# Reading a Binder Interface on a SnoaL-like Domain

The surface to be covered is mostly strand, edged by a loop. Aromatic and greasy side chains lie across it, with charged ones among them. It belongs to a SnoaL-like domain-containing protein from Actinomycetes, and the binder is a minibinder of 66 residues. Structures and binding changes here are all computed, and none has been checked by measurement, so whether any design really binds is unknown.

Target sequence: MTDNIRDRVDLFLRVLEKYDFAAAQEMCTKKAVVWQNDGKKEQAIGERLDQFRSFVTTVDSIRYEVLRRFDAPDEVMQQHVLHLNMTDGSSNALNALLHFRFEDGLIDRIEEYVYPMPASGEAA

Starting design: MSILEKILKKELGKEFDDFSIKKILARDGDDYLSALIAQPKSNPSKNYLLIETEIDGKEEIEIFPN

Co-folded model of the target and the binder:
């Protein structure tokens, strides 16, 4: 049975923009994992969120700009730009394709396909 | 073979056979996103992402890295 999982993905992004990683983790199942297109094995969501928490210590703000989103029962495919305002005054942007899989209204799996913006010259 | 696979095979030639392929298709009515993720078995961190979209009748194909 699907709820409005598009709104749940929106909430997840807003929670991350506020650096509320505890709230983000509560939106996920206990067994949730993240896979990335970096050649490494998938990680537990808590480990990935800890990495993100460490990353944003050098980032004043982040903002998700959603370009396209497709949803099915329990799945969302999203293409977006993540905008970063760094503490050193620079700006960066990352393109990504995300595939969310839900179980009982909670995020159970995220696949992240990240490519840096060519014009920025920097990647997160 | 899909259009995305044909494009990638043309770019890679014989190296294509070393890649593992994952395909994703998402649809909303006539709109769609089709993605192909190709990772070399010998070096999975060096991968390609090919995205084909058709939104409101406009088709685009993007290849990463570009």
């Amino acid at each position: 049975m699907t709820d409005n999982i598009r709104d749940r993905v929106d909430l997840f992004l807003r929670v991350l923009e506020k650096y509320d990683f505890a709230a983000a983790q509560e939106m996920c199942t206990k067994k949730a994992v993240v896979w990335q297109n970096d050649g490494k094995k998938e990680q537990a969501i808590g480990e990935r969120l800890d990495q993100f928490r460490s990353f944003v210590t050098t980032v004043d703000s982040i903002r998700y700009e959603v370009l396209r989103r497709f949803d099915a029962p329990d799945e969302v495919m999203q293409q977006h730009v993540l905008h970063l305002n760094m503490t050193d005054g620079s700006s960066n942007a990352l393109n990504a394709l995300l595939h969310f899989r839900f179980e009982d209204g909670l995020i159970d799996r995220i696949e992240e396909y990240v490519y840096p913006m060519p014009a920025s010259g920097e990647a997160a | 073979m899909s259009i995305l696979e044909k494009i990638l095979k043309k770019e890679l030639g014989k190296e294509f056979d070393d890649f593992s392929i994952k395909k994703i298709l998402a649809r909303d009515g006539d709109d769609y996103l089709s993605a192909l993720i190709a990772q070399p078995k010998s070096n999975p961190s060096k991968n390609y992402l090919l995205i084909e979209t058709e939104i409101d009748g406009k088709e685009e194909i993007e290849i990463f890295p570009n």

On the target, F70, M77, L97, Y113 and Y115 offer greasy or aromatic surface, R68 and E111 offer charge, and N37 offers polar groups in a loop. The starting binder meets them mainly with its four strands. I24, A26, L33 and L49 supply greasy contacts, K22 and E60 form salt bridges, and N47 hydrogen-bonds to N37. Each round below tests a change to the best design so far, which at first is this one.

## 1. Position 22

Q: K22 sits in the binder's first strand. What does the substitution K to L at position 22, a charged side chain for a greasy one, do to predicted binding?

A: It comes out behind in the prediction, and the starting design stays the best. K22 forms a salt bridge with the target's E111, though it also lies near the like-charged R109. Leucine cannot form that salt bridge, which probably contributes to the loss. The model gives no reliable placement for L22, so its new contacts can't be read.

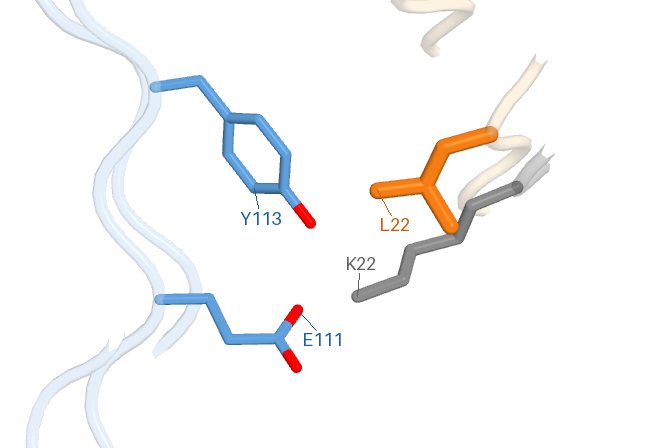
K to L at position 22, with the old side chain in gray, the new one in orange and the target's E111 and Y113 in blue. The close-ups each come from a single predicted structure, whose polar contacts are dashed; the text follows the consensus of the predictions, so the two can differ.

## 2. Position 31

Q: D31 is in the binder's second strand. How does D to V at position 31, which trades a negative charge for a small greasy side chain, fare?

A: Predicted binding is weaker, and the substitution is dropped. D31 only grazes the target's F70 to begin with, and the pose of V31 is too uncertain to interpret. The contacts don't explain why valine does worse here, even beside an aromatic neighbor.

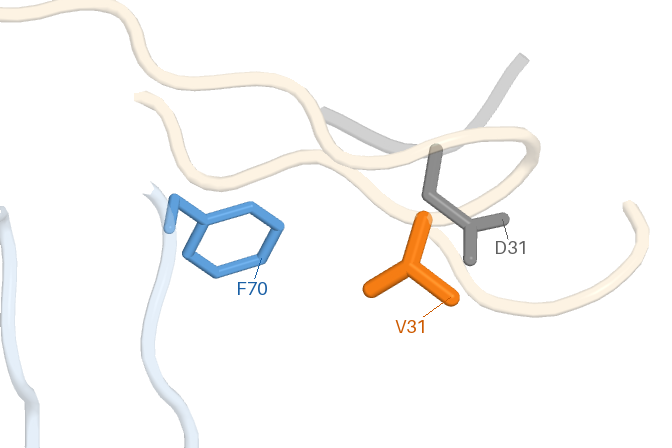
D to V at position 31, shown with the target's F70.

## 3. Position 35

Q: A35 lies further along the same strand. What follows from A to D at position 35, which adds both size and negative charge?

A: This one comes out behind in the prediction, so A35 stays. The alanine lightly touches the target's L97. A charged side chain is a poor partner for a leucine, which may be why aspartate is disfavored, but the model doesn't settle on a pose for it.

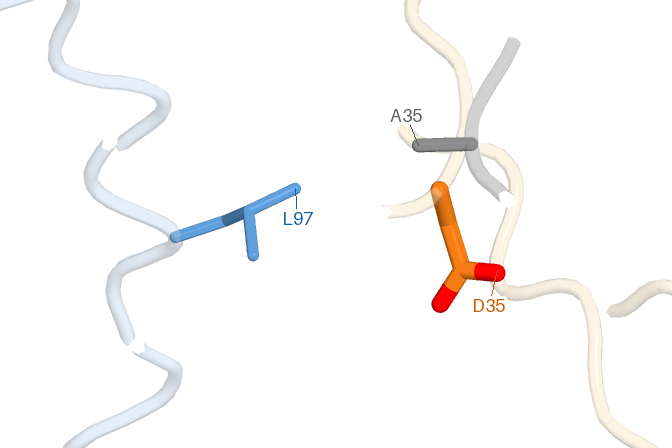
A to D at position 35, with the variant laid onto the earlier design's pose and the target's L97 drawn.

## 4. Positions 47 and 49

Q: Two substitutions arrive together: N to Q at position 47, in a loop, and L to E at position 49, in the third strand. Where does the pair land?

A: Predicted binding is weaker, and neither change is kept. N47 hydrogen-bonds to the target's N37, including its backbone, while L49 rests against L97 and Y115. Putting a charge where leucine met greasy and aromatic surface is a likely cost, but the round can't separate the two changes, and neither new side chain is placed with confidence.

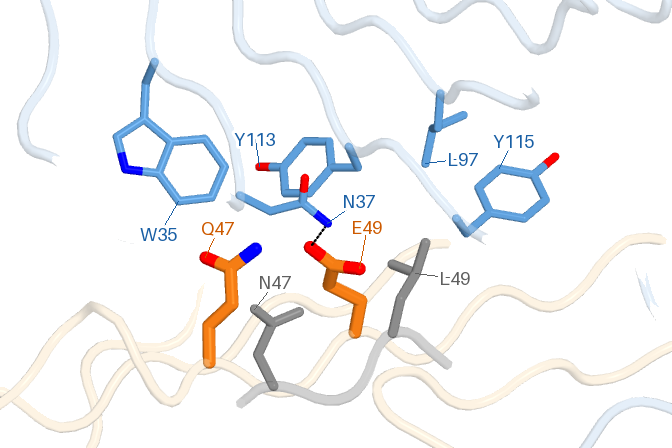
N to Q at position 47 and L to E at position 49, with the target's W35, N37, L97, Y113 and Y115.

## 5. Position 37

Q: I37 sits in the second strand. Does I to F at position 37, greasy to larger and aromatic, help or hurt?

A: It comes out ahead in the prediction and becomes the best design so far. I37 touches only the target's Y113, whereas F37 reaches W35 and N37 as well. The larger aromatic side chain probably helps by covering more of this aromatic corner. Elsewhere, the binder's L33 gains contact with Q79, and K22 no longer sits near R109.

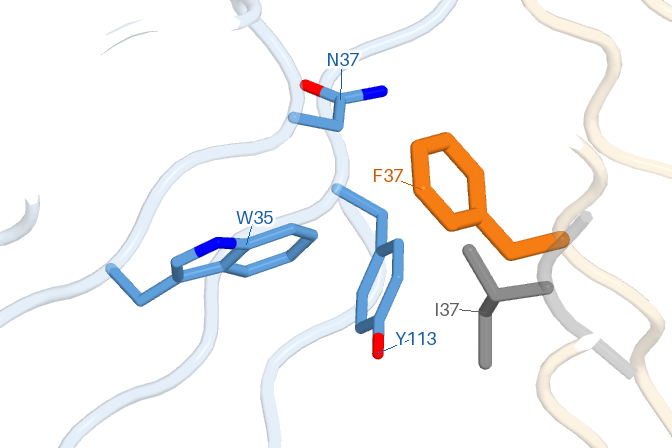
I to F at position 37, with the target's W35, N37 and Y113.

## 6. Position 22 again

Q: Back in the first strand, how does K to N at position 22 compare, now that the side chain stays polar but loses its charge?

A: The two designs are about level in the prediction, so K22 is retained. The lysine has a salt bridge with the target's E111 and a hydrogen bond to Y113, while N22 merely grazes Y113. Losing both interactions at so little predicted cost suggests that the salt bridge alone is not decisive. Staying polar may matter more, since the greasy leucine did worse.

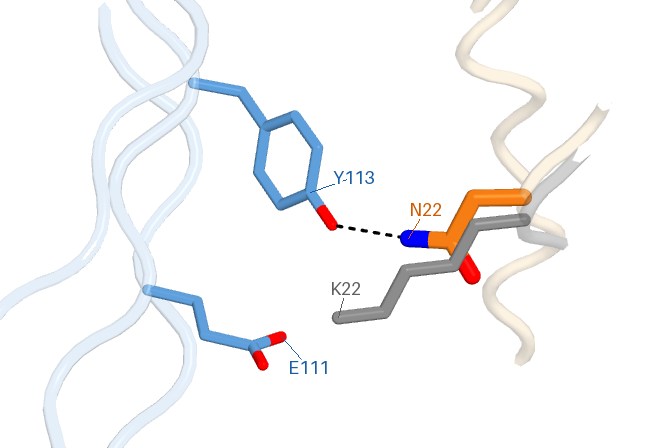
K to N at position 22, with the target's E111 and Y113.

## 7. Position 33

Q: L33 is in the second strand. If a bigger greasy side chain is tried there, L to F at position 33, what happens?

A: Predicted binding is much weaker, and L33 stays. The leucine touches the target's R68, F70, Q79 and L97, but F33 keeps only F70 and L97. Phenylalanine is bulkier, so a plausible reading is that this spot suits leucine's size better.

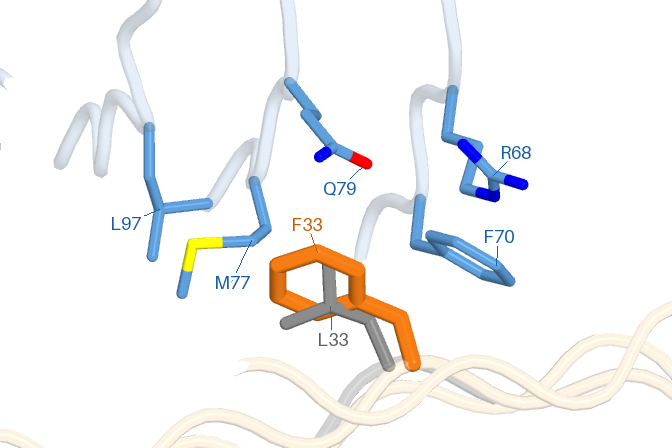
L to F at position 33, with the target's R68, F70, M77, Q79 and L97.

## 8. Position 26

Q: A26 is in the first strand. What does A to F at position 26, from a tiny side chain to a large aromatic one, do?

A: It comes out ahead in the prediction and is carried forward. A26 already meets the target's F70 and M77, and F26 holds both while adding E75 and H99. The extra aromatic surface is the likely benefit. The binder's I51 also picks up contact with L97.

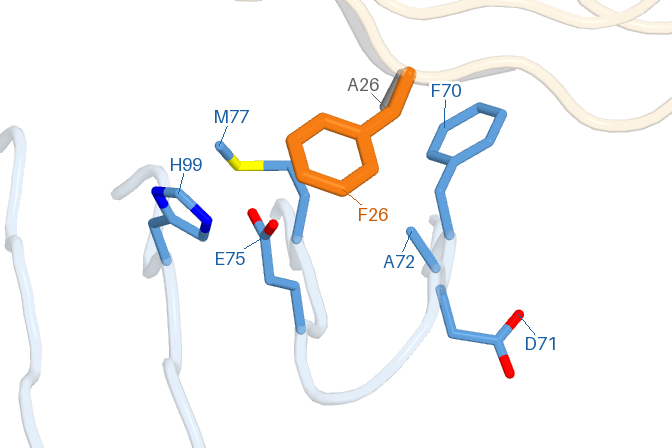
A to F at position 26, with the target's F70, D71, A72, E75, M77 and H99.

## 9. Position 26 again

Q: With F26 now in place, what does F to P at position 26 do in the middle of the interface?

A: Predicted binding is much weaker, so F26 remains. It was touching the target's F70, E75, M77 and H99, and the model has no dependable pose for P26. Proline removes the aromatic ring and also lacks the backbone hydrogen that strands use for pairing. Either could contribute to the drop.

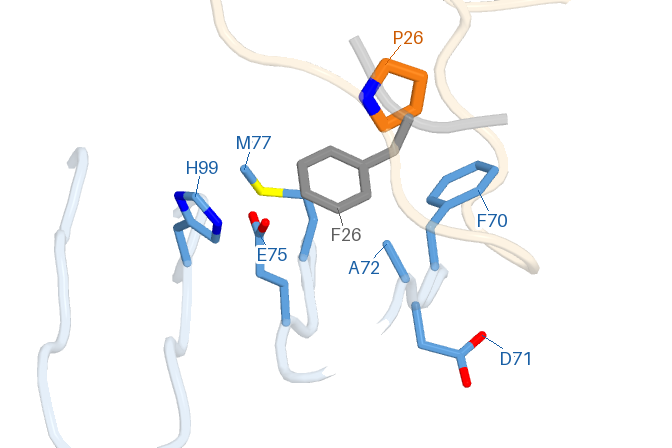
F to P at position 26, with the variant laid onto the earlier design's pose and the target's F70, D71, A72, E75, M77 and H99.

## 10. Position 55

Q: I55 is in the third strand. Does the small trim from I to V at position 55 matter?

A: It does, since the substitution comes out behind in the prediction and is not kept. I55 leans on the target's R68, while V55 meets F70 instead. L33 and F26 each gain a contact, and D28 gains a hydrogen bond to the backbone of D71, but I51 loses both L97 and Y115. Valine's smaller size may leave this side of the interface less well filled.

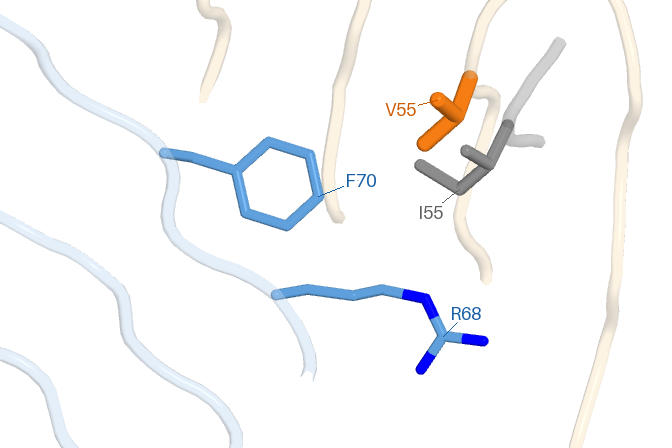
I to V at position 55, with the target's R68 and F70.

## 11. Position 27

Q: R27 belongs to the first strand. What becomes of predicted binding with R to K at position 27, where the positive charge is preserved?

A: It is weaker, and R27 stays. Arginine only brushes the target's F70, and K27 brushes D71 and A72 instead. The binder's I24 loses M77, while D28 gains a hydrogen bond to the backbone of D71 but also sits near that residue's like charge. Keeping the positive charge is evidently not enough, though such light contacts don't show why.

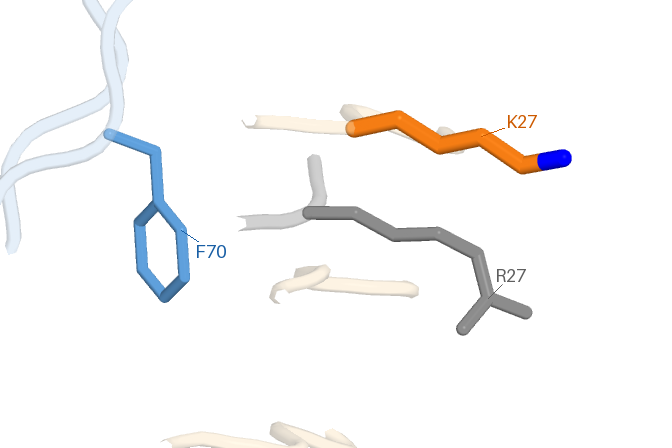
R to K at position 27, with the target's F70.

## 12. Position 32

Q: Y32 sits in the second strand. How does Y to D at position 32, aromatic to negatively charged, turn out?

A: It comes out behind in the prediction, leaving Y32 in place. Both side chains barely reach the target's F70. Around them, E60 gains a salt bridge with R68 and E62 a hydrogen bond to Q79, but I24 loses M77, F26 loses H99 and I51 loses L97. The lost greasy and aromatic contacts may outweigh the polar gains.

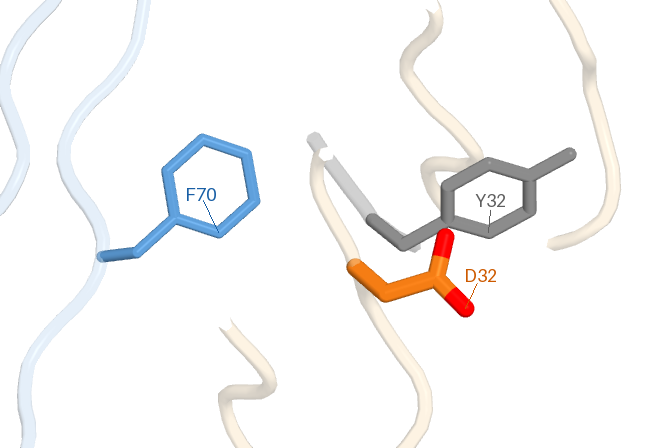
Y to D at position 32, with the target's F70.

## 13. Positions 32 and 53

Q: Next come Y to N at position 32 and T to V at position 53, the latter in the third strand. What does the pair do?

A: Predicted binding is much weaker, and both are discarded. Y32 has only a light touch on the target's F70, and T53 a light one on R68 and Q79. Neither replacement has a trustworthy pose. Loss of the aromatic ring at position 32 fits the previous round too, but the share owed to T53V is unknown.

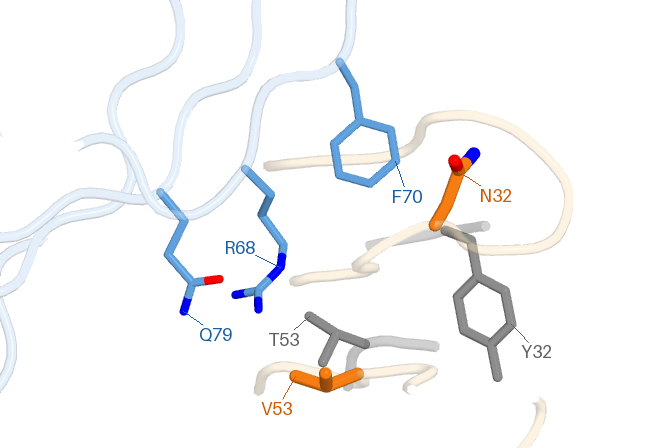
Y to N at position 32 and T to V at position 53, with the variant laid onto the earlier design's pose and the target's R68, F70 and Q79.

## 14. Position 33 again

Q: Position 33 has been tried with a larger greasy side chain. What about a charged one, L to K at position 33?

A: Much weaker predicted binding is the result, and L33 is kept. The leucine touches the target's F70 and L97, whereas K33 holds no lasting contact and the whole pose shifts. F26 loses H99 and F37 loses W35, though K22, Q39 and N47 find some new partners. A charged side chain is a poor match for greasy surface, which probably explains much of this.

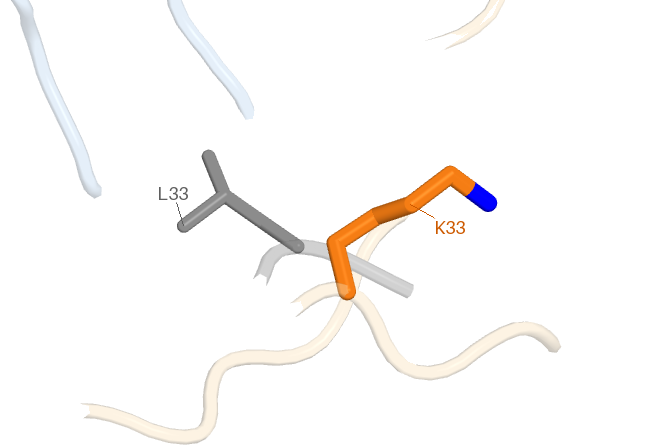
L to K at position 33, with the old binder laid onto the new pose and no target residue close enough to be drawn.

## 15. Position 27 again

Q: If charge is given up, how does R to M at position 27 fare, with a long but uncharged side chain?

A: It too comes out behind in the prediction, so the arginine survives. R27 and M27 both just brush the target's F70, and no other contact changes. The contacts therefore offer no explanation for the weaker result.

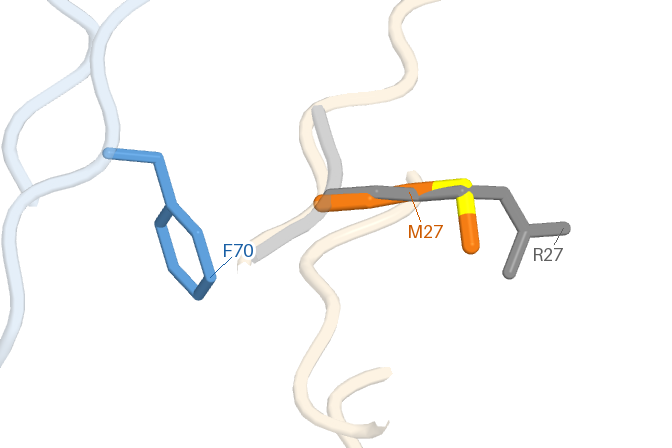
R to M at position 27, with the target's F70.

## 16. Positions 32 and 39

Q: Two second-strand substitutions come together: Y to F at position 32 and Q to Y at position 39. Do they move the prediction?

A: Hardly at all. The pair is about level with the best design so far and isn't adopted. F32 grazes the target's F70 just as Y32 did, while Y39 gives up the faint contact that the binder's Q39 had with the target's G39. Position 32 seems to tolerate losing its hydroxyl when the ring remains, though a joint test can't rule out two effects that cancel.

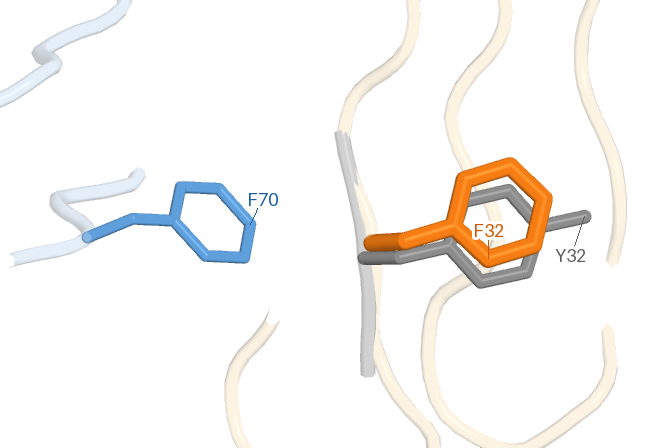
Y to F at position 32, with the target's F70.

## 17. Positions 27 and 33

Q: R to T at position 27 is now combined with L to F at position 33. What does the prediction say?

A: Predicted binding is weaker, and the best design so far is unchanged. T27 still brushes the target's F70, and F33 touches F70, M77 and L97, one more than L33 did. D31, L49 and E60 gain contacts as well, so contact gains alone don't predict success. The blame can't be divided, but phenylalanine at position 33 has now appeared in two losing designs.

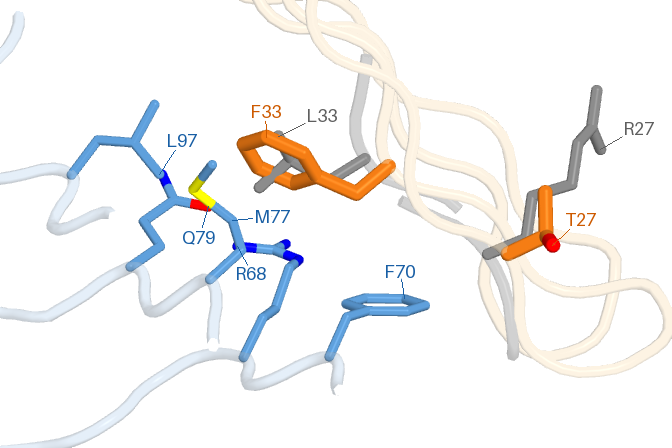
R to T at position 27 and L to F at position 33, with the target's R68, F70, M77, Q79 and L97.

## 18. Positions 52 and 65

Q: Two lysines go in at once: E to K at position 52, in the third strand, and P to K at position 65, in the fourth. Where does that leave the design?

A: Far ahead in the prediction, and both are carried forward. Neither original residue holds a lasting contact with the target. K52 doesn't either, and K65 only skims Y115 and P116. F26 gains V76 and D28 gains a hydrogen bond to the backbone of D71, yet I24 loses M77 and I51 loses Y115. These contacts don't account for so large a gain, and the two lysines were never tested apart.

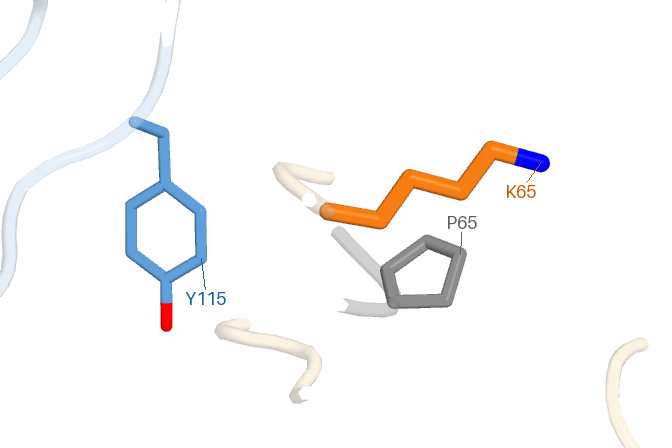
P to K at position 65, with the target's Y115.

## 19. Position 18

Q: D18 is in the binder's second helix. What does D to E at position 18, the same charge on a slightly longer side chain, change?

A: Almost nothing, as the two designs are about level in the prediction and D18 stays. Neither side chain has a lasting contact with the target, which fits the small effect.

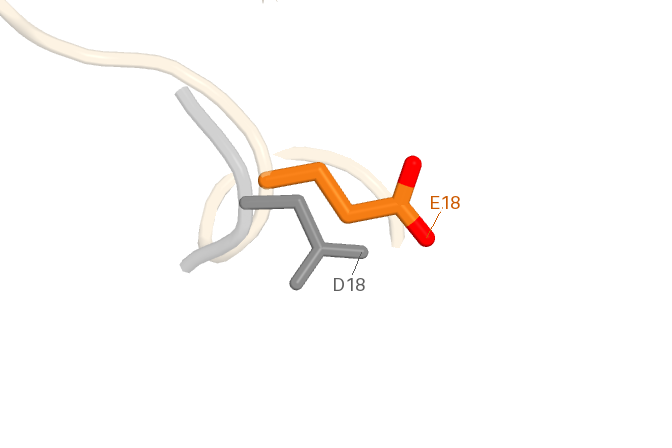
D to E at position 18, with no target residue close enough to be drawn.

## The final design

The overall best is the design from round 18. It carries I37F, A26F, E52K and P65K, and its predicted binding is far stronger than that of the starting design.

Final design: MSILEKILKKELGKEFDDFSIKKILFRDGDDYLSALFAQPKSNPSKNYLLIKTEIDGKEEIEIFKN

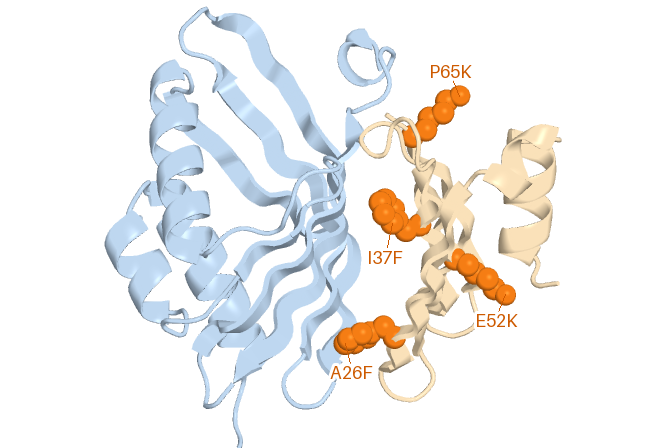
The whole final complex, with the target in pale blue, the binder in pale orange and the side chains that differ from the start as orange spheres.

## What this target wants from a binder

The predictions favor large aromatic side chains at two binder positions: F26, against the target's F70, M77 and H99, and F37, against W35 and Y113. Size is not welcome everywhere, though. Position 33 favors leucine, next to F70, M77 and L97, and both phenylalanine and lysine fare worse there. Position 55 favors isoleucine over the smaller valine.

Position 22 favors a polar side chain: lysine and asparagine come out level, and leucine falls behind. Position 32 appears to want an aromatic ring, although two of its three tests included a second change. Arginine is favored at position 27 for reasons the contacts don't reveal. D31 and A35 also beat their single replacements.

N47 and L49 look worth keeping, but they were only changed together. E60 and E62 pair with R68 in the final model, a sensible use of negative charge that was never tested directly. Lysines at positions 52 and 65 are favored as a pair, with their separate shares unknown.

What the predictions advise against is charge facing the greasy patch at position 33, and proline at position 26. They also caution against judging a design by its number of contacts, since some losing designs gained contacts and the largest gain came with few.